# Fitting a nanobody to a cytochrome c oxidase subunit

A protein surface that mixes polar and nonpolar groups poses a double problem. A binder must cover the oily side chains closely while leaving hydroxyls, amides and charges either in water or paired with a new partner. The site considered here, on a cytochrome c oxidase subunit from the fish group Clupeocephala, was of this kind, with tryptophans and prolines lying among threonines, glutamines and arginines on helices and loops.

Target sequence: MAEDIKTKLENYRTAPFDARFPNQNQTRNCWSNYLDYHRCQKALEAKGEDTLPCQWYKRVYTSLCPISWVQKWDDQRAEGTFPGKI

Starting nanobody (VHH): QVQLVESGGGLVQPGGSLRLSCAASGFTFSDYFMKWVRQAPGKGPEWIATILIDGFTVYADSTKGRFTISRDNAKNTLYLQMTSLKPEDTALYYCAREDFDPEEYELFEYRGPGTQVTVSS

Modelled complex:
């Protein structure tokens, strides 16, 4: 599991196709992966487990999301004003 | 402040080629995925192609193999190379950048005024 994720991260070239977000829904794909990253972090940290698998979501949203949106959302999470449910 | 200005449209015969350009300003162009959309008279908007931040491209079935999206981040310019044009490709073509309101879960679109492509004999 962890070694598979490390290999996938090293070989990453672009976001894989996700049927939830067909070609014209890349903004929603960005948002979903940003949420999934932070939900994954929270869940695995609560269990005391390695959070390396969550890095896949981060790699995906980093390739899809505008950098300024990620910075804004990161600031909002730190301030407690983030609109997404994590 | 976001501005997108398309150019390169015109009248072409069936089978012809055109290259559209979209000049971007007012935002950090290289940080955004970009798309081309067209709207034929009396129809709703039709998505054509998207180019992601990492350069990956995705195409609608109707234009796949005939149209090529590309970008030049140094010039803040998006391109659409069109070949094998058909009368059905007649439309107003515009580039777009999305914005997103997560509180309302709403997508907004910044677009230019568009450039007209007319394919007719």
């Amino acid at each position: 599991m962890a070694e598979d994720i490390k290999t996938k991260l090293e070989n990453y070239r672009t976001a894989p196709f996700d049927a939830r977000f067909p070609n014209q829904n890349q903004t929603r794909n960005c948002w979903s992966n940003y949420l999934d990253y932070h939900r994954c972090q929270k869940a695995l940290e609560a269990k005391g487990e390695d959070t390396l698998p969550c890095q896949w979501y981060k790699r995906v949203y980093t390739s899809l999301c505008p950098i300024s949106w990620v910075q804004k959302w990161d600031d909002q999470r730190a301030e407690g004003t983030f609109p997404g449910k994590i | 402040q976001v501005q997108l200005v398309e150019s390169g449209g015109g009248l072409v015969q069936p089978g012809g080629s055109l290259r559209l350009s979209c000049a971007a300003s007012g935002f950090t162009f290289s940080d955004y995925f970009m798309k081309w959309v067209r709207q034929a008279p009396g129809k709703g908007p039709e998505w054509i192609a998207t180019i992601l931040i990492d350069g990956f491209t995705v195409y609608a079935d109707s234009t796949k193999g005939r149209f090529t999206i590309s970008r030049d981040n140094a010039k803040n310019t998006l391109y659409l190379q069109m070949t094998s044009l058909k009368p059905e490709d007649t439309a107003l073509y515009y580039c777009a950048r999305e914005d997103f309101d997560p509180e309302e879960y709403e997508l907004f679109e910044y677009r230019g005024p568009g450039t007209q492509v007319t394919v007719s004999s």

All structures and changes in binding described here came from prediction, and none from measurement. Residues are numbered sequentially along each chain, without an antibody numbering scheme, and CDR1 to CDR3 denote the nanobody's binding loops. Each mutant was made from the running best, initially the starting design, and compared with it.

## 1. Aspartate 54 to lysine

Asp54, in CDR2, lay against the target's Thr14 and formed a hydrogen bond with it. Mutation to lysine was predicted to impair binding, so aspartate was kept. The mutant could not be placed reliably on the target. Lysine is longer, carries the opposite charge and cannot accept a hydrogen bond through its charged side chain, any of which may have mattered.

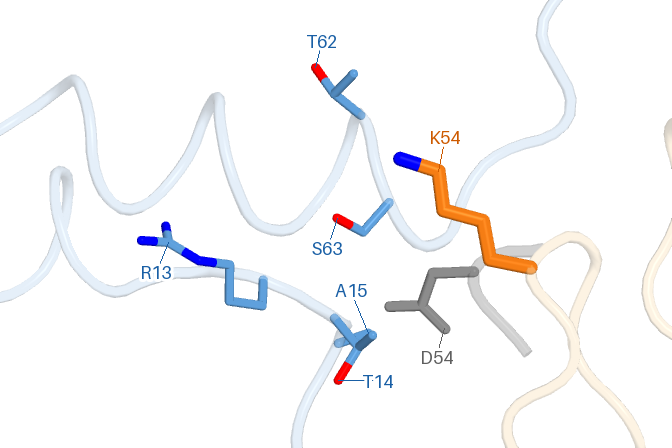
Aspartate 54 (gray) to lysine (orange), with target residues including Arg13, Thr14 and Ser63 in blue. In every panel, a dashed line is a polar contact in that particular model; only those that persist from model to model count as bonds in the text.

## 2. Leucine 107 to phenylalanine

Leu107, in CDR3, rested on the target's helical residues Thr27 and Arg28. The phenylalanine mutant scored about level with the running best and was not adopted. Its ring met the same residues, so the extra bulk apparently offered little. Elsewhere, the binder's Phe33 exchanged target Thr27 for Leu64, and its Tyr105 lost contact with target Trp31.

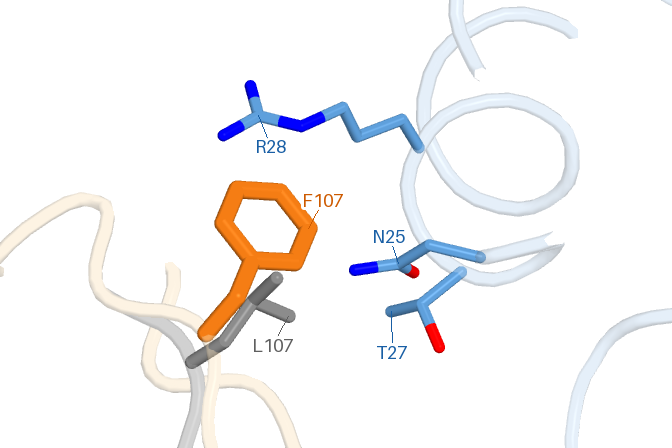
Leucine 107 to phenylalanine, beside target Asn25, Thr27 and Arg28.

## 3. Glutamate 103 to aspartate

Glu103, in CDR3, lay against Pro83 in a target loop. Shortening it to aspartate was expected to reduce affinity, and glutamate stayed. No dependable model of the complex emerged. Since the charge was conserved, the missing methylene group may have been needed to reach the proline.

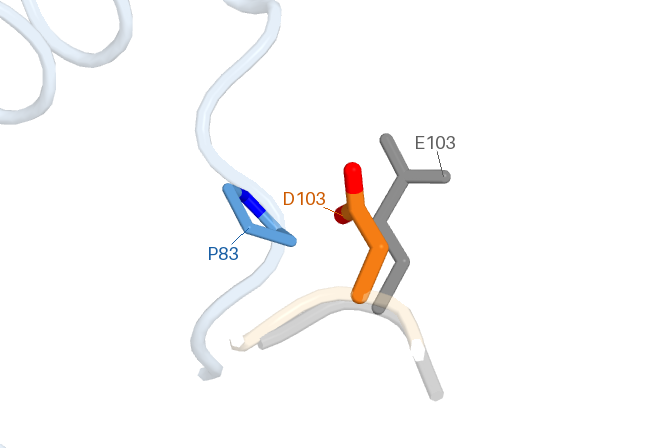
Glutamate 103 to aspartate, beside target Pro83.

## 4. Aspartate 99 to tyrosine

Asp99, in CDR3, only grazed the target's Trp69. Tyrosine here was predicted to weaken binding greatly and was rejected. The mutant's position on the target was uncertain, and so slight an original contact does not explain the loss. The aspartate may have shaped the loop, or the ring may have lacked room.

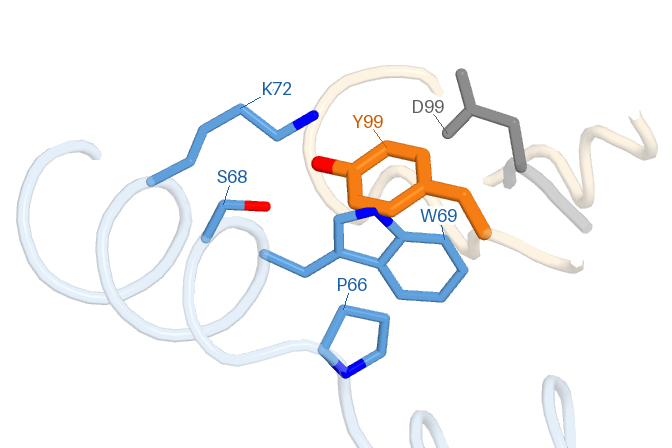
Aspartate 99 to tyrosine, overlaid on the earlier complex near target Pro66, Ser68, Trp69 and Lys72.

## 5. Proline 102 to tyrosine

Pro102, in CDR3, sat against the target's Trp31 and Pro83. The tyrosine mutant scored far below the running best and was discarded. It yielded no trustworthy bound structure. Proline restricts the backbone and presents a compact nonpolar surface, and a large, rotatable side chain probably reproduced neither property.

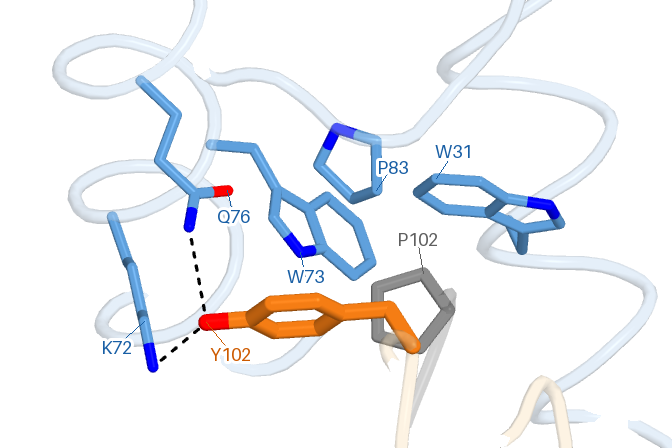
Proline 102 to tyrosine, among target residues including Trp31, Trp73 and Pro83.

## 6. Valine 58 to leucine

Val58, in CDR2, touched Asn23 in a target loop. Mutation to leucine was predicted to improve binding, and this mutant became the running best. Leu58 kept the contact and also reached the target's Gln26. Its added length probably covered more surface, since even polar residues have carbon atoms against which a nonpolar group can pack.

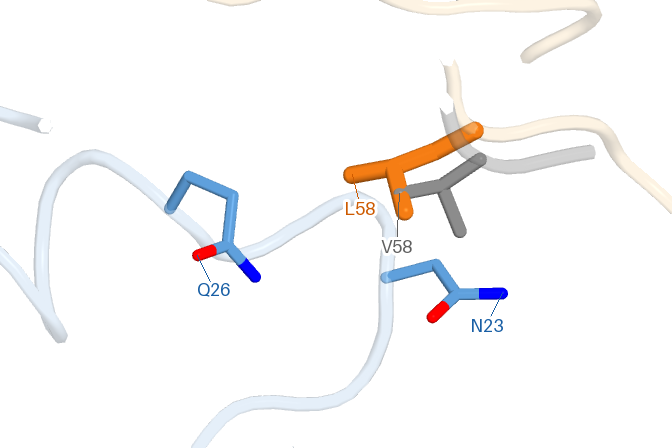
Valine 58 to leucine, beside target Asn23 and Gln26.

## 7. Phenylalanine 100 to tyrosine

In the running best, Phe100 of CDR3 nestled among the target's Thr27, Trp31, Trp69 and Trp73. Tyrosine was expected to reduce affinity sharply, so phenylalanine remained. No reliable binding arrangement was found. The mutation added only a hydroxyl, which suggests that this largely aromatic pocket lacked either space or a hydrogen-bond partner for it.

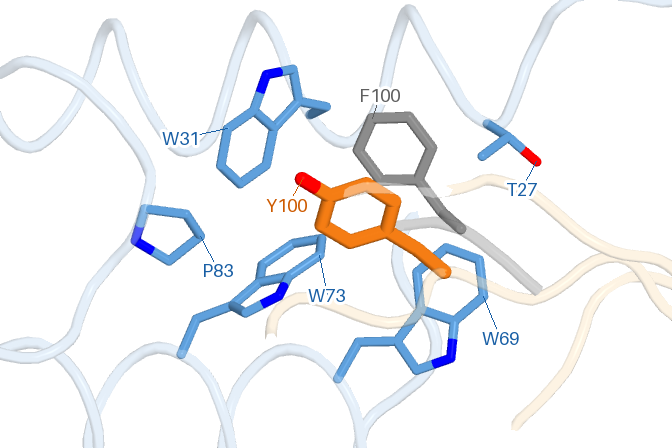
Phenylalanine 100 to tyrosine, overlaid on the earlier complex near target Thr27, Trp31, Trp69 and Trp73.

## 8. Tyrosine 105 to glutamate

Tyr105, in CDR3, leaned on the target's Arg28 and Trp31. Glutamate left predicted binding essentially unchanged and was not carried forward. Glu105 formed a hydrogen bond to Trp31 and a backbone hydrogen bond with Arg28. The binder's Asp54 and Phe56 gained packing against target Thr14 and Ala15, respectively, while its Phe100 lost target Trp73. The new interactions seemingly offset those surrendered.

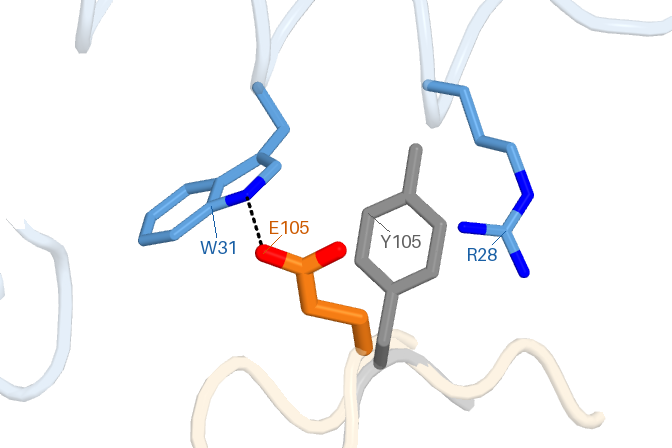
Tyrosine 105 to glutamate, beside target Arg28 and Trp31.

## 9. Isoleucine 53 to alanine

Ile53, in CDR2, skimmed the target segment from Ser63 to Pro66. Trimming it to alanine was predicted to impair binding severely, and isoleucine was retained. The complex could not be modelled with confidence. Such light contacts hardly account for the effect, but the branched side chain may also have braced its own loop.

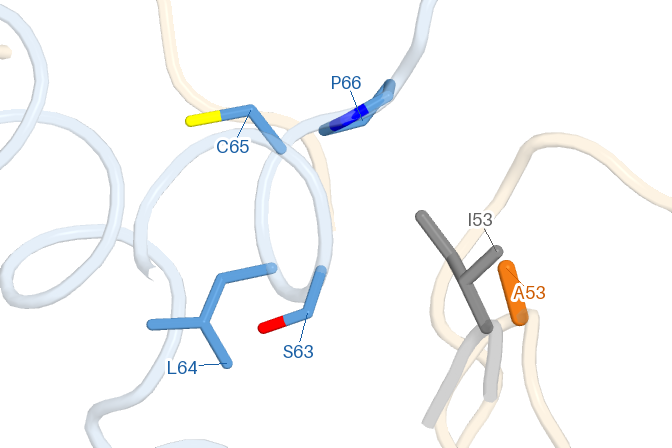
Isoleucine 53 to alanine, overlaid on the earlier complex near target Ser63, Leu64, Cys65 and Pro66.

## 10. Aspartate 31 to valine

Asp31, in the binder's CDR1, made only glancing contact with the target's Pro66 and Ile67. The valine mutant scored far below the running best and was set aside. Its placement was unresolved, and the contacts give no clear reason for the loss. Having nonpolar neighbors was apparently not enough to make valine suitable.

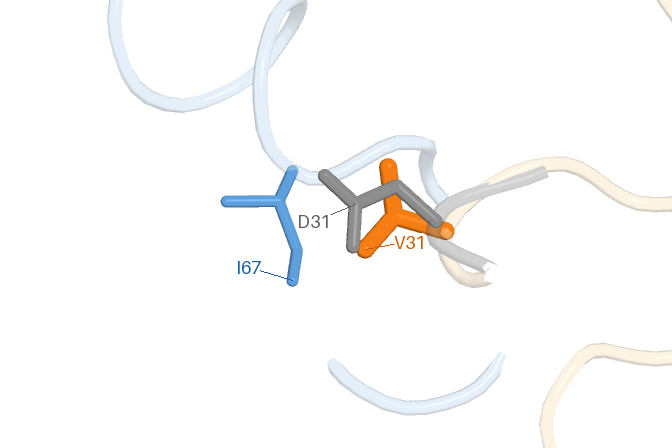
Aspartate 31 to valine, overlaid on the earlier complex near target Ile67.

## 11. Phenylalanine 33 to leucine

Phe33, in CDR1, covered Gln26 and Thr27 on a target helix. Leucine was predicted to strengthen binding and joined Leu58 in the running best. Leu33 touched only Gln26, and the binder's Phe100 lost target Trp73, but its Ile53 now packed against target Leu64 and Cys65. The smaller side chain may have let CDR2 settle closer.

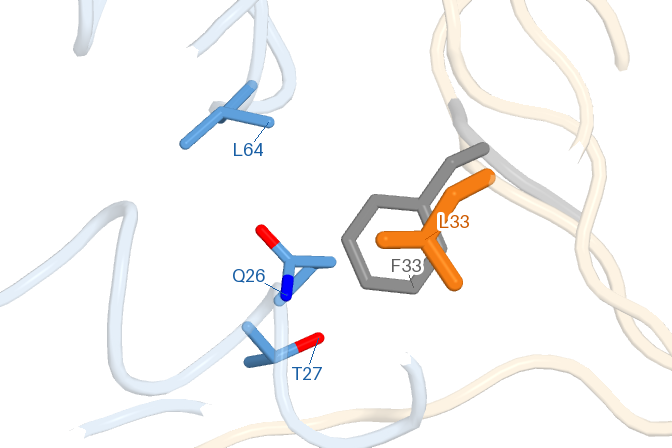
Phenylalanine 33 to leucine, beside target Gln26, Thr27 and Leu64.

## 12. Leucine 58 to aspartate

The binder's Leu58 spanned the target's Asn23 and Gln26. Mutation to aspartate was expected to reduce affinity greatly, so leucine stayed. Asp58 still touched Asn23 and even formed a hydrogen bond with it, but no longer reached Gln26. Valine had also fallen short of Gln26, so the size of this loss may reflect the further cost of drawing a charged group out of water.

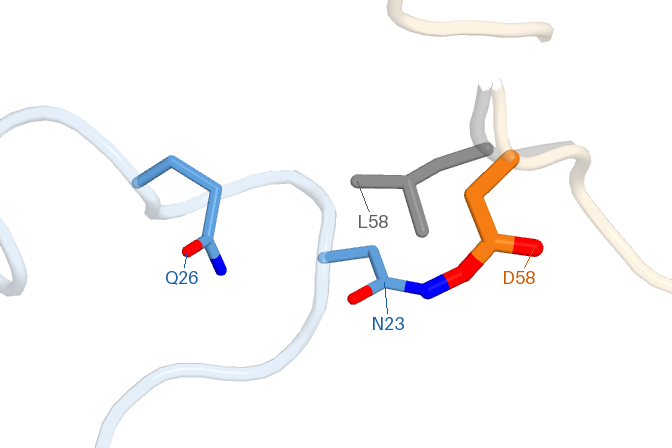
Leucine 58 to aspartate, beside target Asn23 and Gln26.

## 13. Tyrosine 32 to serine

Tyr32, in CDR1, lay across the target's Pro66 and Trp69. Serine was predicted to weaken binding markedly and was rejected. Ser32 made no consistent target contact, and the binder's Ile53 lost target Leu64. The binder's Asp31 gained packing against target Pro66 and Ile67 and a hydrogen bond to the latter's backbone, but these apparently could not replace the ring.

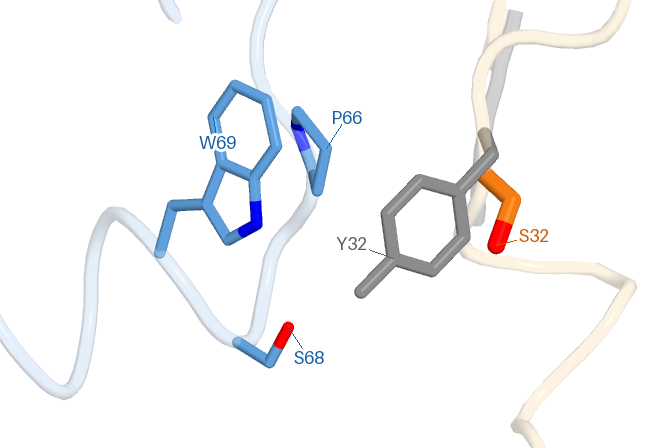
Tyrosine 32 to serine, beside target Pro66, Ser68 and Trp69.

## 14. Phenylalanine 56 to glycine

Phe56, in CDR2, rested on the target's Thr14. Mutation to glycine was expected to enhance affinity, and the mutant became the running best. Gly56 scarcely reached Thr14, and the binder's Leu58 lost target Asn23. However, its Asp54 now packed against Thr14, while its Ile53 met target Ser63 through both packing and a hydrogen bond between backbones. Removing the ring, or gaining glycine's backbone freedom, probably let the loop fit more snugly.

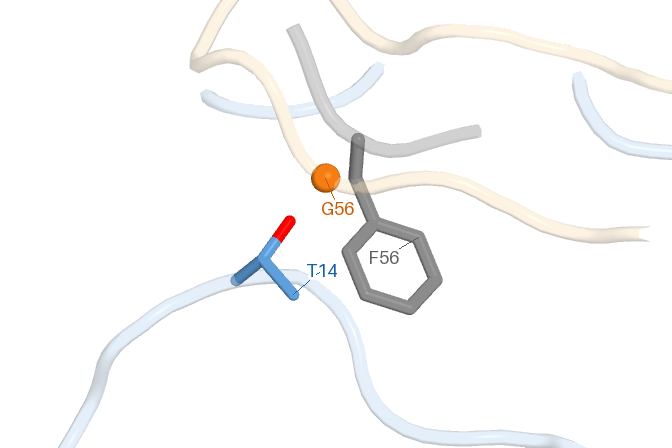
Phenylalanine 56 to glycine, beside target Thr14.

## 15. Tyrosine 32 to leucine

The binder's Tyr32 still bridged the target's Pro66 and Trp69. The leucine mutant scored far below the running best, and tyrosine was kept. Leu32 held on to Pro66 but lost Trp69, although the binder's Asp31 gained contact with target Ile67. Neither serine nor leucine had maintained the tryptophan contact, which suggests that the position needed the reach and flat face of an aromatic ring.

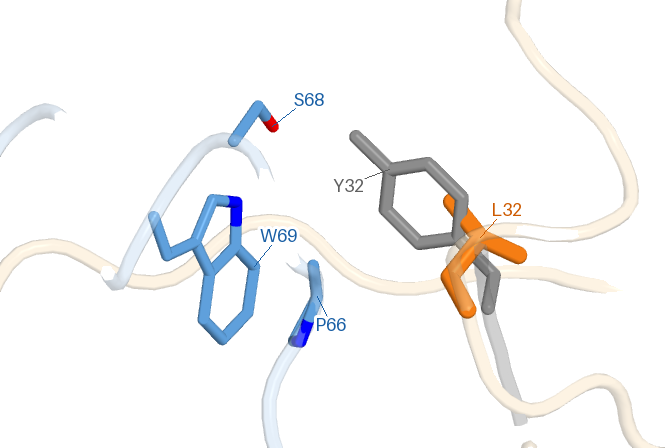
Tyrosine 32 to leucine, beside target Pro66, Ser68 and Trp69.

## 16. Aspartate 54 to leucine

The binder's Asp54 now packed against the target's Thr14 and Ser63 and formed hydrogen bonds with both. Leucine was predicted to impair binding severely and was not adopted. Leu54 retained only packing against Ser63, and the backbone hydrogen bond between that serine and the binder's Ile53 disappeared. Together with the lysine mutant, this points to a need for a short hydrogen-bond acceptor.

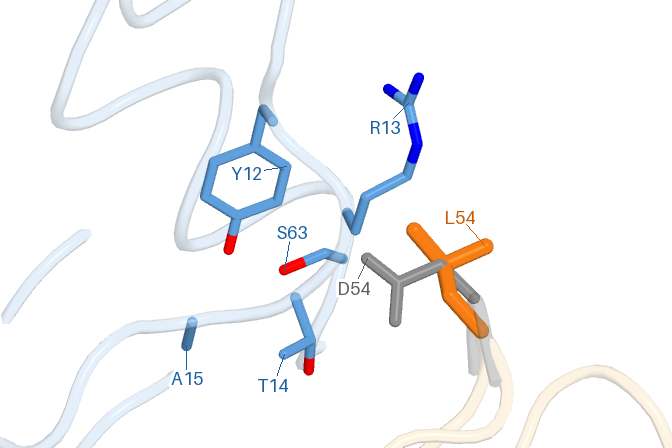
Aspartate 54 to leucine, among target residues including Arg13, Thr14 and Ser63.

## The resulting design and the target's preferences

The overall best was mutant 14, which combined valine 58 to leucine, phenylalanine 33 to leucine and phenylalanine 56 to glycine. It scored far above the starting design, and its interface was predicted with confidence.

Final sequence: QVQLVESGGGLVQPGGSLRLSCAASGFTFSDYLMKWVRQAPGKGPEWIATILIDGGTLYADSTKGRFTISRDNAKNTLYLQMTSLKPEDTALYYCAREDFDPEEYELFEYRGPGTQVTVSS

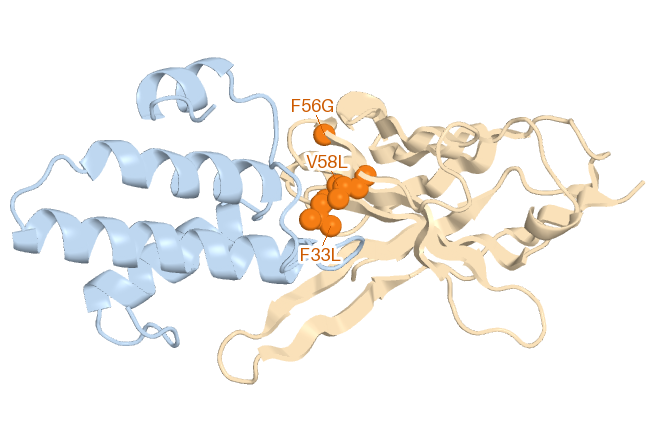
The final complex, with the target pale blue, the binder pale orange and the side chains that differ from the start shown as orange spheres.

The predictions favored rings against the target's tryptophans and prolines. The binder's Phe100 lay on target Thr27, Trp31 and Trp69, its Tyr32 on Pro66 and Trp69, and its Pro102 on Trp31 and Pro83. In CDR2, they favored a bulky aliphatic Ile53 along target Ser63 to Cys65, a short polar Asp54 for target Thr14 and Ser63, and glycine at 56. Leucines at binder positions 33 and 58 suited the surface around target Gln26, and glutamate was preferred to aspartate at binder position 103.

Binder positions 105 and 107 each tolerated the one substitution tried. The binder's framework Trp47 covered target Asn23 and Gln24, and its Glu98 formed a hydrogen bond with target Thr27, but neither was varied.

Within the binder, the predictions argued against adding a hydroxyl at 100, removing the ring at 32, trimming 53, placing aspartate at 58 or giving up the acceptor at 54. They also disfavored tyrosine at 99 or 102 and valine at 31, even though Asp31 and Asp99 had touched the target only lightly.